An arginine lying on a strand, with a tryptophan and a leucine nearby, marks this site on the Actibacterium group 4 capsule polysaccharide lipoprotein GfcB (YjbF). The binder is a nanobody, numbered sequentially along its chain. Every structure and every verdict on binding here is computed, and none has been tested by experiment.

Target sequence: MRQLFLLAMLAAGLAGCSSTEGVNPELRKWLSQDDDVSDFSAEFEALSQSGVPALIVAVEDREQTAVFLRRVRRDGVENWISADEVSLDFRSGFLVGSRGLGGDLMTADVAQSRALVLSGRAGTAKRFHSYLGGEDQVEIRTYVCEIASRGARDVDLGKRVVATRLMQERCQGADQSFQNLYWVDPGRGEIMQSRQWAGAEIGPLASRQVLR

Starting nanobody: QVQLVESGGGLVQAGGSLRLSCAASGRTHKIKSMGWFRQAPGKEREIVGAISLKDGKIYYADSVRGRVTISRDYAQNTVYLQMNSLKPEDTAVYYCAASTHVFFTFDDPDVSFGYWGQGTQVTVSS

The predicted pose of the binder on its target:
Amino acid sequence: MRQLFLLAMLAAGLAGCSSTEGVNPELRKWLSQDDDVSDFSAEFEALSQSGVPALIVAVEDREQTAVFLRRVRRDGVENWISADEVSLDFRSGFLVGSRGLGGDLMTADVAQSRALVLSGRAGTAKRFHSYLGGEDQVEIRTYVCEIASRGARDVDLGKRVVATRLMQERCQGADQSFQNLYWVDPGRGEIMQSRQWAGAEIGPLASRQVLR
Amino acid sequence: QVQLVESGGGLVQAGGSLRLSCAASGRTHKIKSMGWFRQAPGKEREIVGAISLKDGKIYYADSVRGRVTISRDYAQNTVYLQMNSLKPEDTAVYYCAASTHVFFTFDDPDVSFGYWGQGTQVTVSS
Repeated sequence: MRQLFLLAMLAAGLAGCSSTEGVNPELRKWLSQDDDVSDFSAEFEALSQSGVPALIVAVEDREQTAVFLRRVRRDGVENWISADEVSLDFRSGFLVGSRGLGGDLMTADVAQSRALVLSGRAGTAKRFHSYLGGEDQVEIRTYVCEIASRGARDVDLGKRVVATRLMQERCQGADQSFQNLYWVDPGRGEIMQSRQWAGAEIGPLASRQVLR
Repeated sequence: QVQLVESGGGLVQAGGSLRLSCAASGRTHKIKSMGWFRQAPGKEREIVGAISLKDGKIYYADSVRGRVTISRDYAQNTVYLQMNSLKPEDTAVYYCAASTHVFFTFDDPDVSFGYWGQGTQVTVSS
């Protein structure tokens, strides 16, 4: 049975050791919240010790939360992996792919939404998702999304509180609708926290940066 | 999949008190926060306050701070709104709402709350 999250015993086992003094306390907290699943993959364990960027990601409809570590960044797409080998792809904080959740998002064209959200501008955007359907057919879903600024919000990221702008994206397709939320650092144009719909089978993914 | 039922509304004289209840049923384990909203005739719906069910943090709108208290019954999935020193301008339909957002922080309750009760009328006479 695959789980979304698998806590690293490294963070828990090293809490009282002097070698853990430089380890990010927020990351250590999340890594220590283990479930009863098997050991972490070797790749994840190595990444956890290397100081790469981390996200906390929750699959809200499944009540599963896990640490994701950035494995690679190529051509502006970041691949992030969990301890049980679930992976997520983000482009500038926008979800563009998933693996290992079932009903996964294969690809997404989010460029119009990303341009408005990261710049804090309201407007209308077209969004495209692809999914693997029955008999391995690719299903393309098209959405028209309305983007609005909801104003300034402080986000507590543990290590510090970050000032952000909350951006709302409301999307409507032929027979589906969903809402995405982005807490954007306006000075950097960077998403610090988000809630993004991954598809009908997965539902919303909530994500939050772990500050270094 | 979450149902919310408010109770405890009614008619009360200015200066009086009321206690509203909101009982949650259905898939309540998904609920991360609950809140109270109100809508007076001809006005937009506004937040009264909200509570995180994870850590118990409570937010109160400035317009009611000091006059209301939000509490919960952990065993019964019920949230209460105790209102004191009621004024005629507190007359409204009061709604219970719930959020399933994991990173809920009271940022924008209108955006974050996806489940709503039917409302209960509170009327404060002068």

At the start, the binder's CDR1 meets an acidic patch, with His29 on target Glu63 and Lys30 on Asp61. In CDR3, His101 hydrogen-bonds to the arginine, target Arg195, while Phe103 rests on Gln193, Ala206, Ser207 and Arg208. Binder Asp107, Asp108 and Val111 cover the region around target Arg150 and Arg153. All mutations are in the binder, and each step is compared with the current lead, initially this design.

The first step, p.His101Phe + p.Val111Pro, lowers predicted affinity. Phe101 gives up the hydrogen bond to target Arg195 but spreads over Trp183, Gln193 and Ala206. Pro111 keeps valine's contacts and adds target Leu166. Elsewhere, binder Val102 loses Glu60 and Phe103 loses Gln193. Neither mutation can be blamed separately.

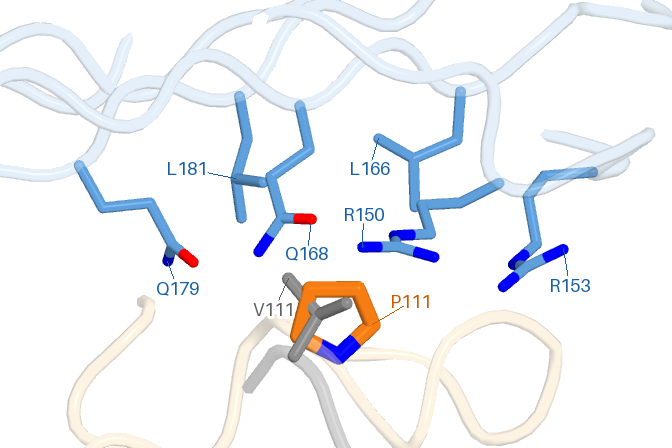
The p.Val111Pro site near target Arg150, Leu166, Gln179 and Leu181, with the old side chain gray, the new one orange and target residues blue. Only one of the repeated predictions is pictured each time, with dashes for its possible hydrogen bonds; the text goes by what most predictions agree on, which may be fewer bonds.

With p.Val111Pro alone, predicted affinity is far lower. Valine packs against target Arg150 and Leu181 and makes a backbone hydrogen bond to Gln179, whereas the proline variant cannot be placed reliably on the target. Proline may restrict the shapes CDR3 can adopt.

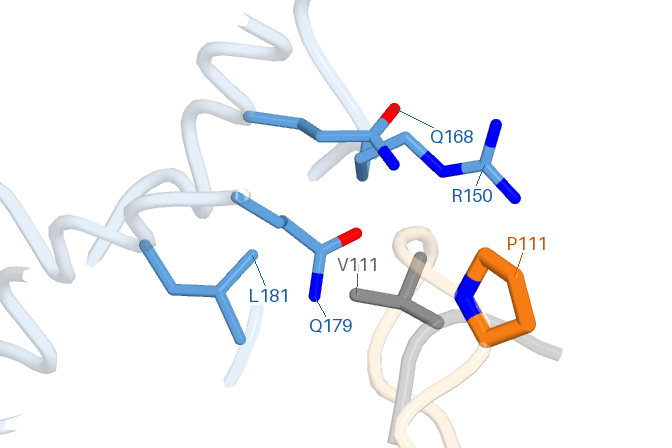
The p.Val111Pro variant laid onto the earlier pose, beside target Arg150, Gln179 and Leu181.

Next, p.His101Phe + p.Gly114Asp gives higher predicted affinity and becomes the current lead. Phe101 trades histidine's hydrogen bond for packing across target Trp183, Arg195 and Ala206. Asp114 forms a salt bridge to Arg195 where glycine had no lasting contact. The two plausibly cooperate, one covering the surface while the other answers the charge. Binder Thr100 also bonds to Arg195, Arg27 reaches the Asp61 backbone, Asp110 replaces Asp108 as the partner of Arg150, and Val102 loses Glu60.

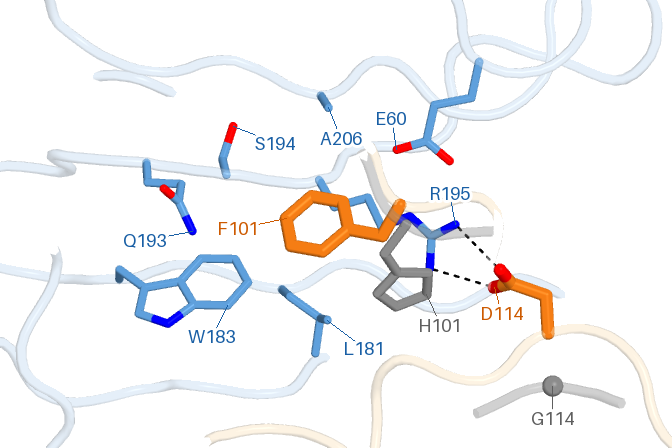
The p.His101Phe + p.Gly114Asp sites with target Trp183, Arg195 and Ala206.

Predicted affinity falls sharply with p.Asp108Glu + p.Asp114Tyr. The longer Glu108 still touches target Arg153 but exchanges its salt bridge for a hydrogen bond to Trp183. Tyr114 lies against Leu181 and Arg195 with no charge to offer, and binder Thr100 loses its bond to Arg195. The added packing apparently cannot replace the charge pairing.

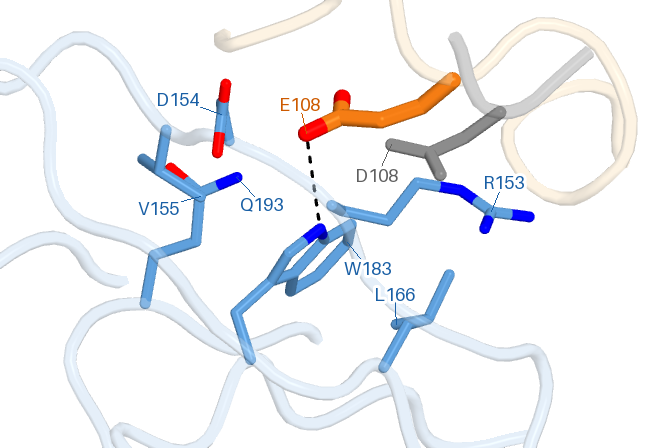
The p.Asp108Glu site near target Arg153 and Trp183.

For p.Val102Trp + p.Phe103Gln, predicted affinity is much lower, and the nanobody docks differently. Val102 had rested on target Ala58, while the bulky Trp102 lies on Glu60 and Glu63. Phe103 had contacted target Trp30, Gln193 and Ala206 through Arg208, but Gln103 only grazes Leu31. Losing this aromatic anchor is a likely cause, though crowding at 102 could contribute.

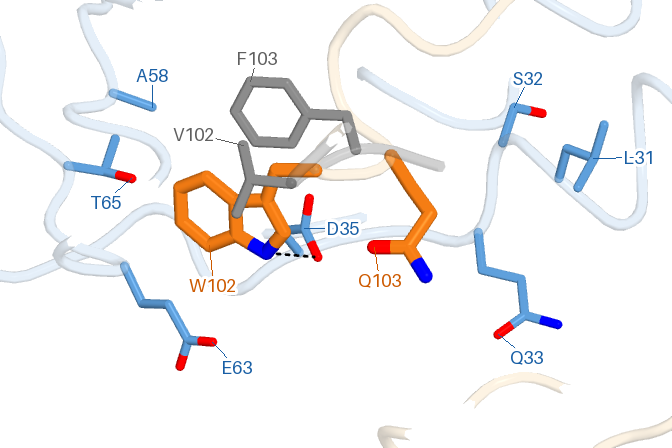
The p.Val102Trp + p.Phe103Gln sites, with the old binder laid onto the new pose, near target Leu31, Ala58 and Glu63.

The single mutation p.Phe101Trp leaves predicted affinity far lower. Tryptophan keeps target Trp183, Arg195 and Ala206 and adds Ser194. However, binder Phe103 loses Gln193, and Asp107 loses its backbone hydrogen bond to Arg153. The larger ring seems to fit at the expense of the rest of the loop.

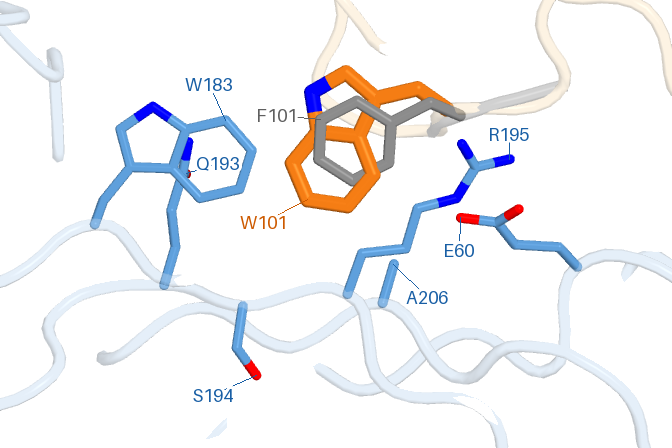
The p.Phe101Trp site among target Trp183, Ser194, Arg195 and Ala206.

With p.Lys30Arg + p.Ser112Val, predicted affinity is higher, and both mutations enter the current lead. Arg30 keeps the salt bridge to target Asp61 and packs there instead of on Glu63. Ser112 had only brushed Arg195, whereas Val112 settles on Leu181 and Trp183, a natural match for a nonpolar side chain. Binder Phe101 gains Gln193, and Pro109 meets Arg153 and Leu166 as Asp108 releases Arg153. How the gain divides between the mutations is unknown.

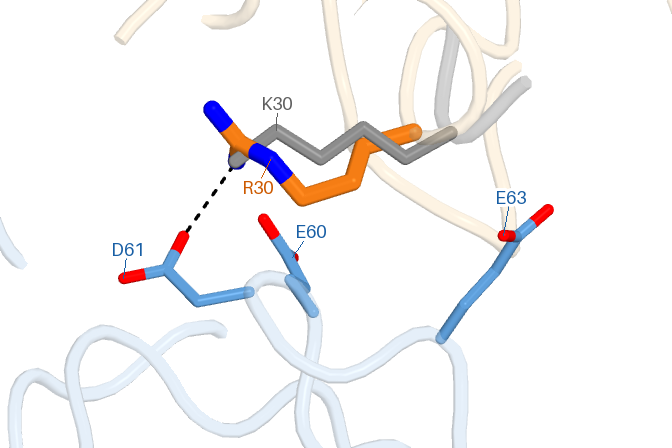
The p.Lys30Arg site beside target Glu60, Asp61 and Glu63.

The pair p.Arg27His + p.Arg30Tyr brings a large drop in predicted affinity. His27 has no stable contact to replace arginine's hydrogen bond to the target Asp61 backbone. Tyr30 packs on Asp61 and Glu63 but cannot form the salt bridge. In CDR3, Asp108 regains Arg153 while Pro109 loses its contacts. Removing two positive charges facing an acidic patch probably accounts for the drop.

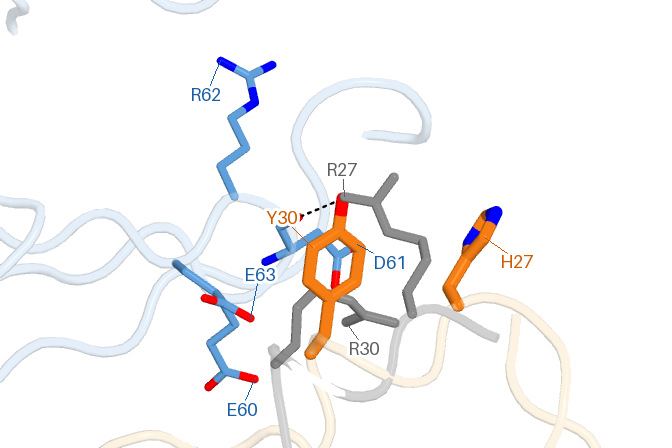
The p.Arg27His + p.Arg30Tyr sites near target Asp61 and Glu63.

On the current lead, p.Val111Pro yields lower predicted affinity. Proline preserves the contacts with target Arg150, Leu181 and Gln179, so the local interactions do not explain the result. The one loss is distant, a salt bridge from binder Lys32 to target Glu63.

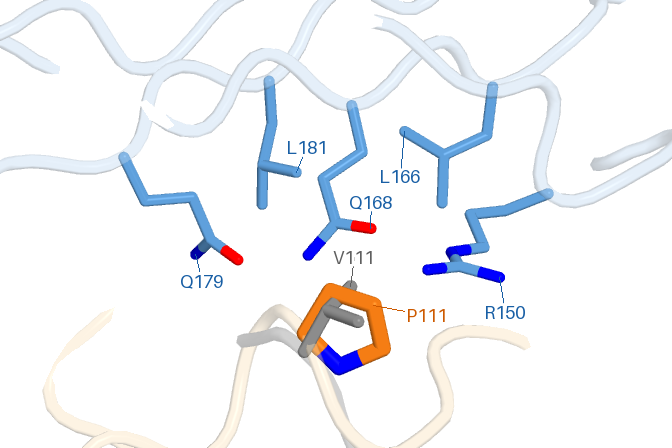
The p.Val111Pro site with target Arg150, Gln179 and Leu181.

Predicted affinity is much lower for p.Arg30Asn + p.Ser99Lys, and the binding orientation changes. The short, neutral Asn30 loses the salt bridge and hardly reaches target Asp61. Lys99 pairs with target Asp34, where serine had no regular partner. That new bridge belongs to a different pose and evidently does not compensate.

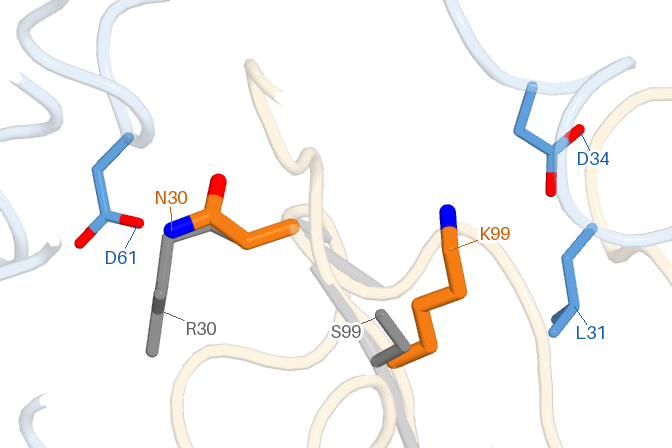
The p.Arg30Asn + p.Ser99Lys sites, with the old binder laid onto the new pose, near target Asp34 and Asp61.

The step p.Ser99Tyr + p.Phe101Leu sends predicted affinity far lower, again with a shifted pose. Tyr99 finds target Leu31, but Leu101 retains only Arg195 of phenylalanine's partners, leaving Trp183, Gln193 and Ala206. Leucine may lack the flat face needed to span them, although the bulk at 99 could also displace the loop.

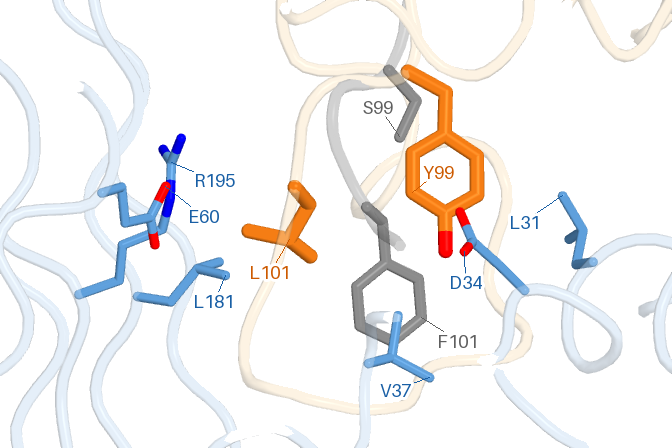
The p.Ser99Tyr + p.Phe101Leu sites, with the old binder laid onto the new pose, near target Leu31 and Arg195.

With p.Ser99Arg + p.Val102Tyr, predicted affinity drops steeply and the nanobody repositions. Arg99 bonds to the backbone of target Leu31 and pairs with Asp35. Tyr102 abandons Ala58 and merely skims Asp34, Asp35 and Val37. Each larger residue tried at 99 or 102 accompanies a changed pose, which suggests limited room, though none is tested alone.

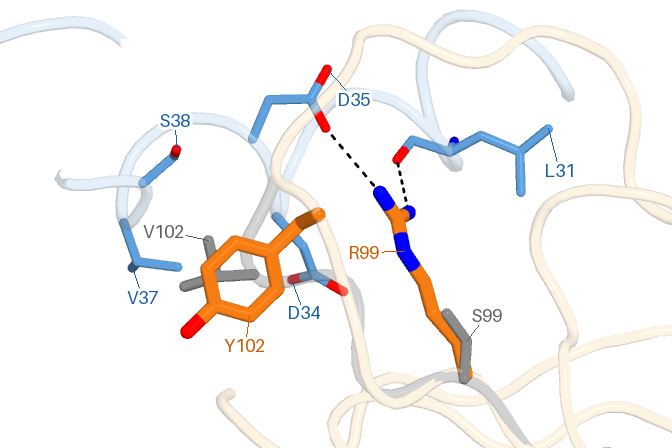
The p.Ser99Arg + p.Val102Tyr sites, with the old binder laid onto the new pose, near target Leu31, Asp35 and Val37.

Introducing p.Thr100Leu raises predicted affinity, and this variant takes over as the current lead. Threonine's hydrogen bonds to target Glu60 and Arg195 disappear, and leucine makes only glancing contact with those residues and Asp61. Binder Arg30 gains packing on Glu63. These contacts do not readily explain the improvement, which may come from the shape of the loop.

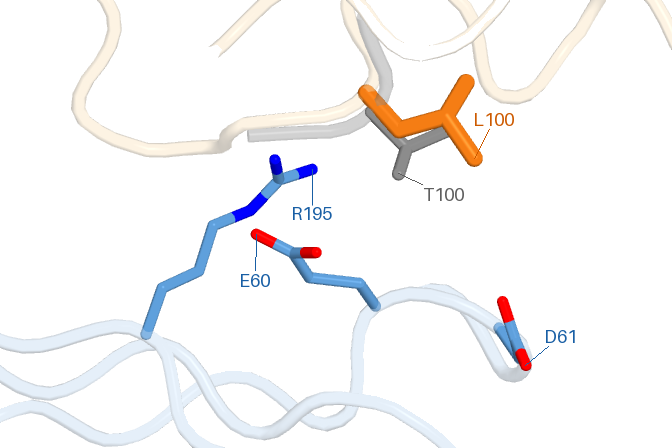
The p.Thr100Leu site near target Glu60, Asp61 and Arg195.

Tried alongside Leu100, p.Val111Pro has lower predicted affinity. Proline keeps target Leu181 and the backbone bond to Gln179 while adding Arg150 and Gln168. Extra contact brings no benefit, consistent with a cost in backbone geometry.

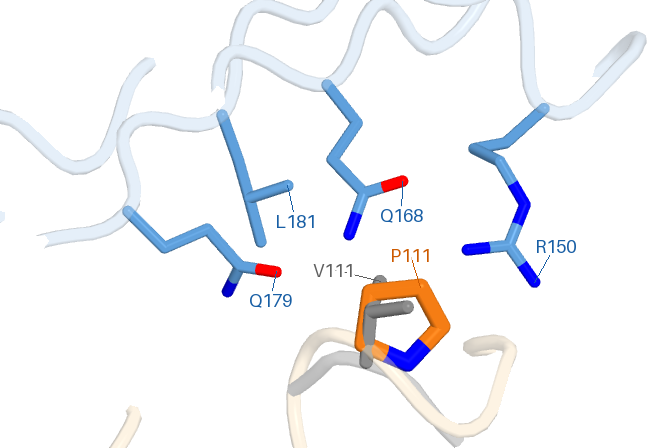
The p.Val111Pro site among target Arg150, Gln168, Gln179 and Leu181.

For p.Phe101Tyr, predicted affinity is lower. The ring still covers target Trp183, Arg195 and Ala206, but packing on Gln193 gives way to a hydrogen bond. That bond may not repay the cost of taking a hydroxyl out of water.

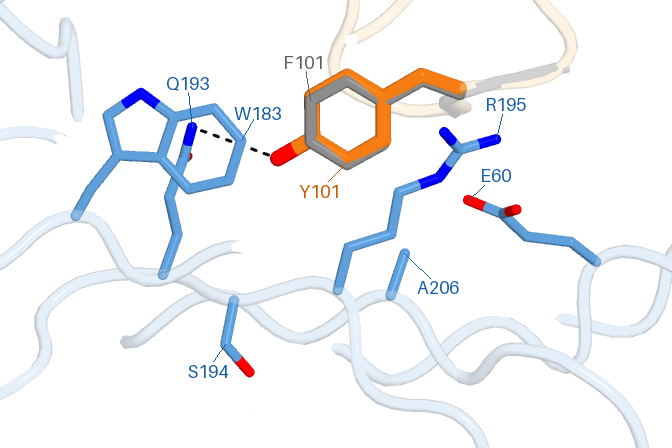
The p.Phe101Tyr site with target Trp183, Gln193, Arg195 and Ala206.

The best design overall carries p.Lys30Arg + p.Thr100Leu + p.His101Phe + p.Ser112Val + p.Gly114Asp. Its interface is modelled with confidence, and its predicted affinity is far higher than at the start.

Final nanobody: QVQLVESGGGLVQAGGSLRLSCAASGRTHRIKSMGWFRQAPGKEREIVGAISLKDGKIYYADSVRGRVTISRDYAQNTVYLQMNSLKPEDTAVYYCAASLFVFFTFDDPDVVFDYWGQGTQVTVSS

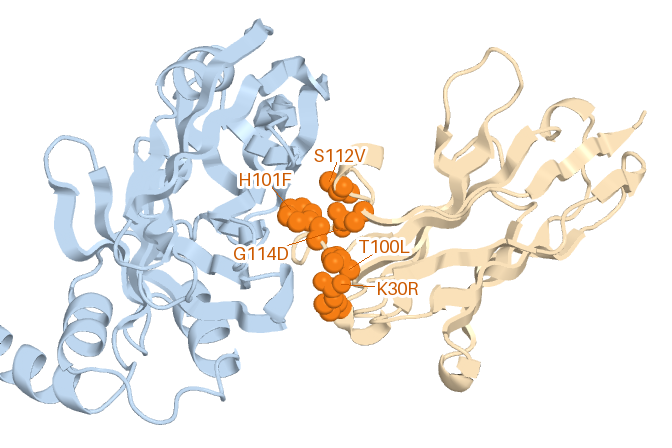
The final complex, with the target pale blue, the binder pale orange and side chains that differ from the start as orange spheres.

Against this target, the predictions favor two phenylalanines in CDR3. Binder Phe101 spans target Trp183, Gln193, Arg195 and Ala206, while Phe103 covers Trp30, Ile56, Gln193 and Ala206 through Arg208. Valines at binder 111 and 112 suit the Leu181 and Trp183 surface and leave the backbone bonded to Gln179 and Arg195. The favored charges are aspartate at 114 against target Arg195 and arginines at 27 and 30 against Asp61, with binder His29 on Glu63. Leucine is preferred to threonine at 100, for unclear reasons.

The clearest substitutions to avoid, each tested alone, are proline at 111 and tryptophan or tyrosine at 101. Paired mutations also argue for keeping 99 and 102 small, retaining the ring at 103, and preserving the charges that face target Asp61 and Arg195.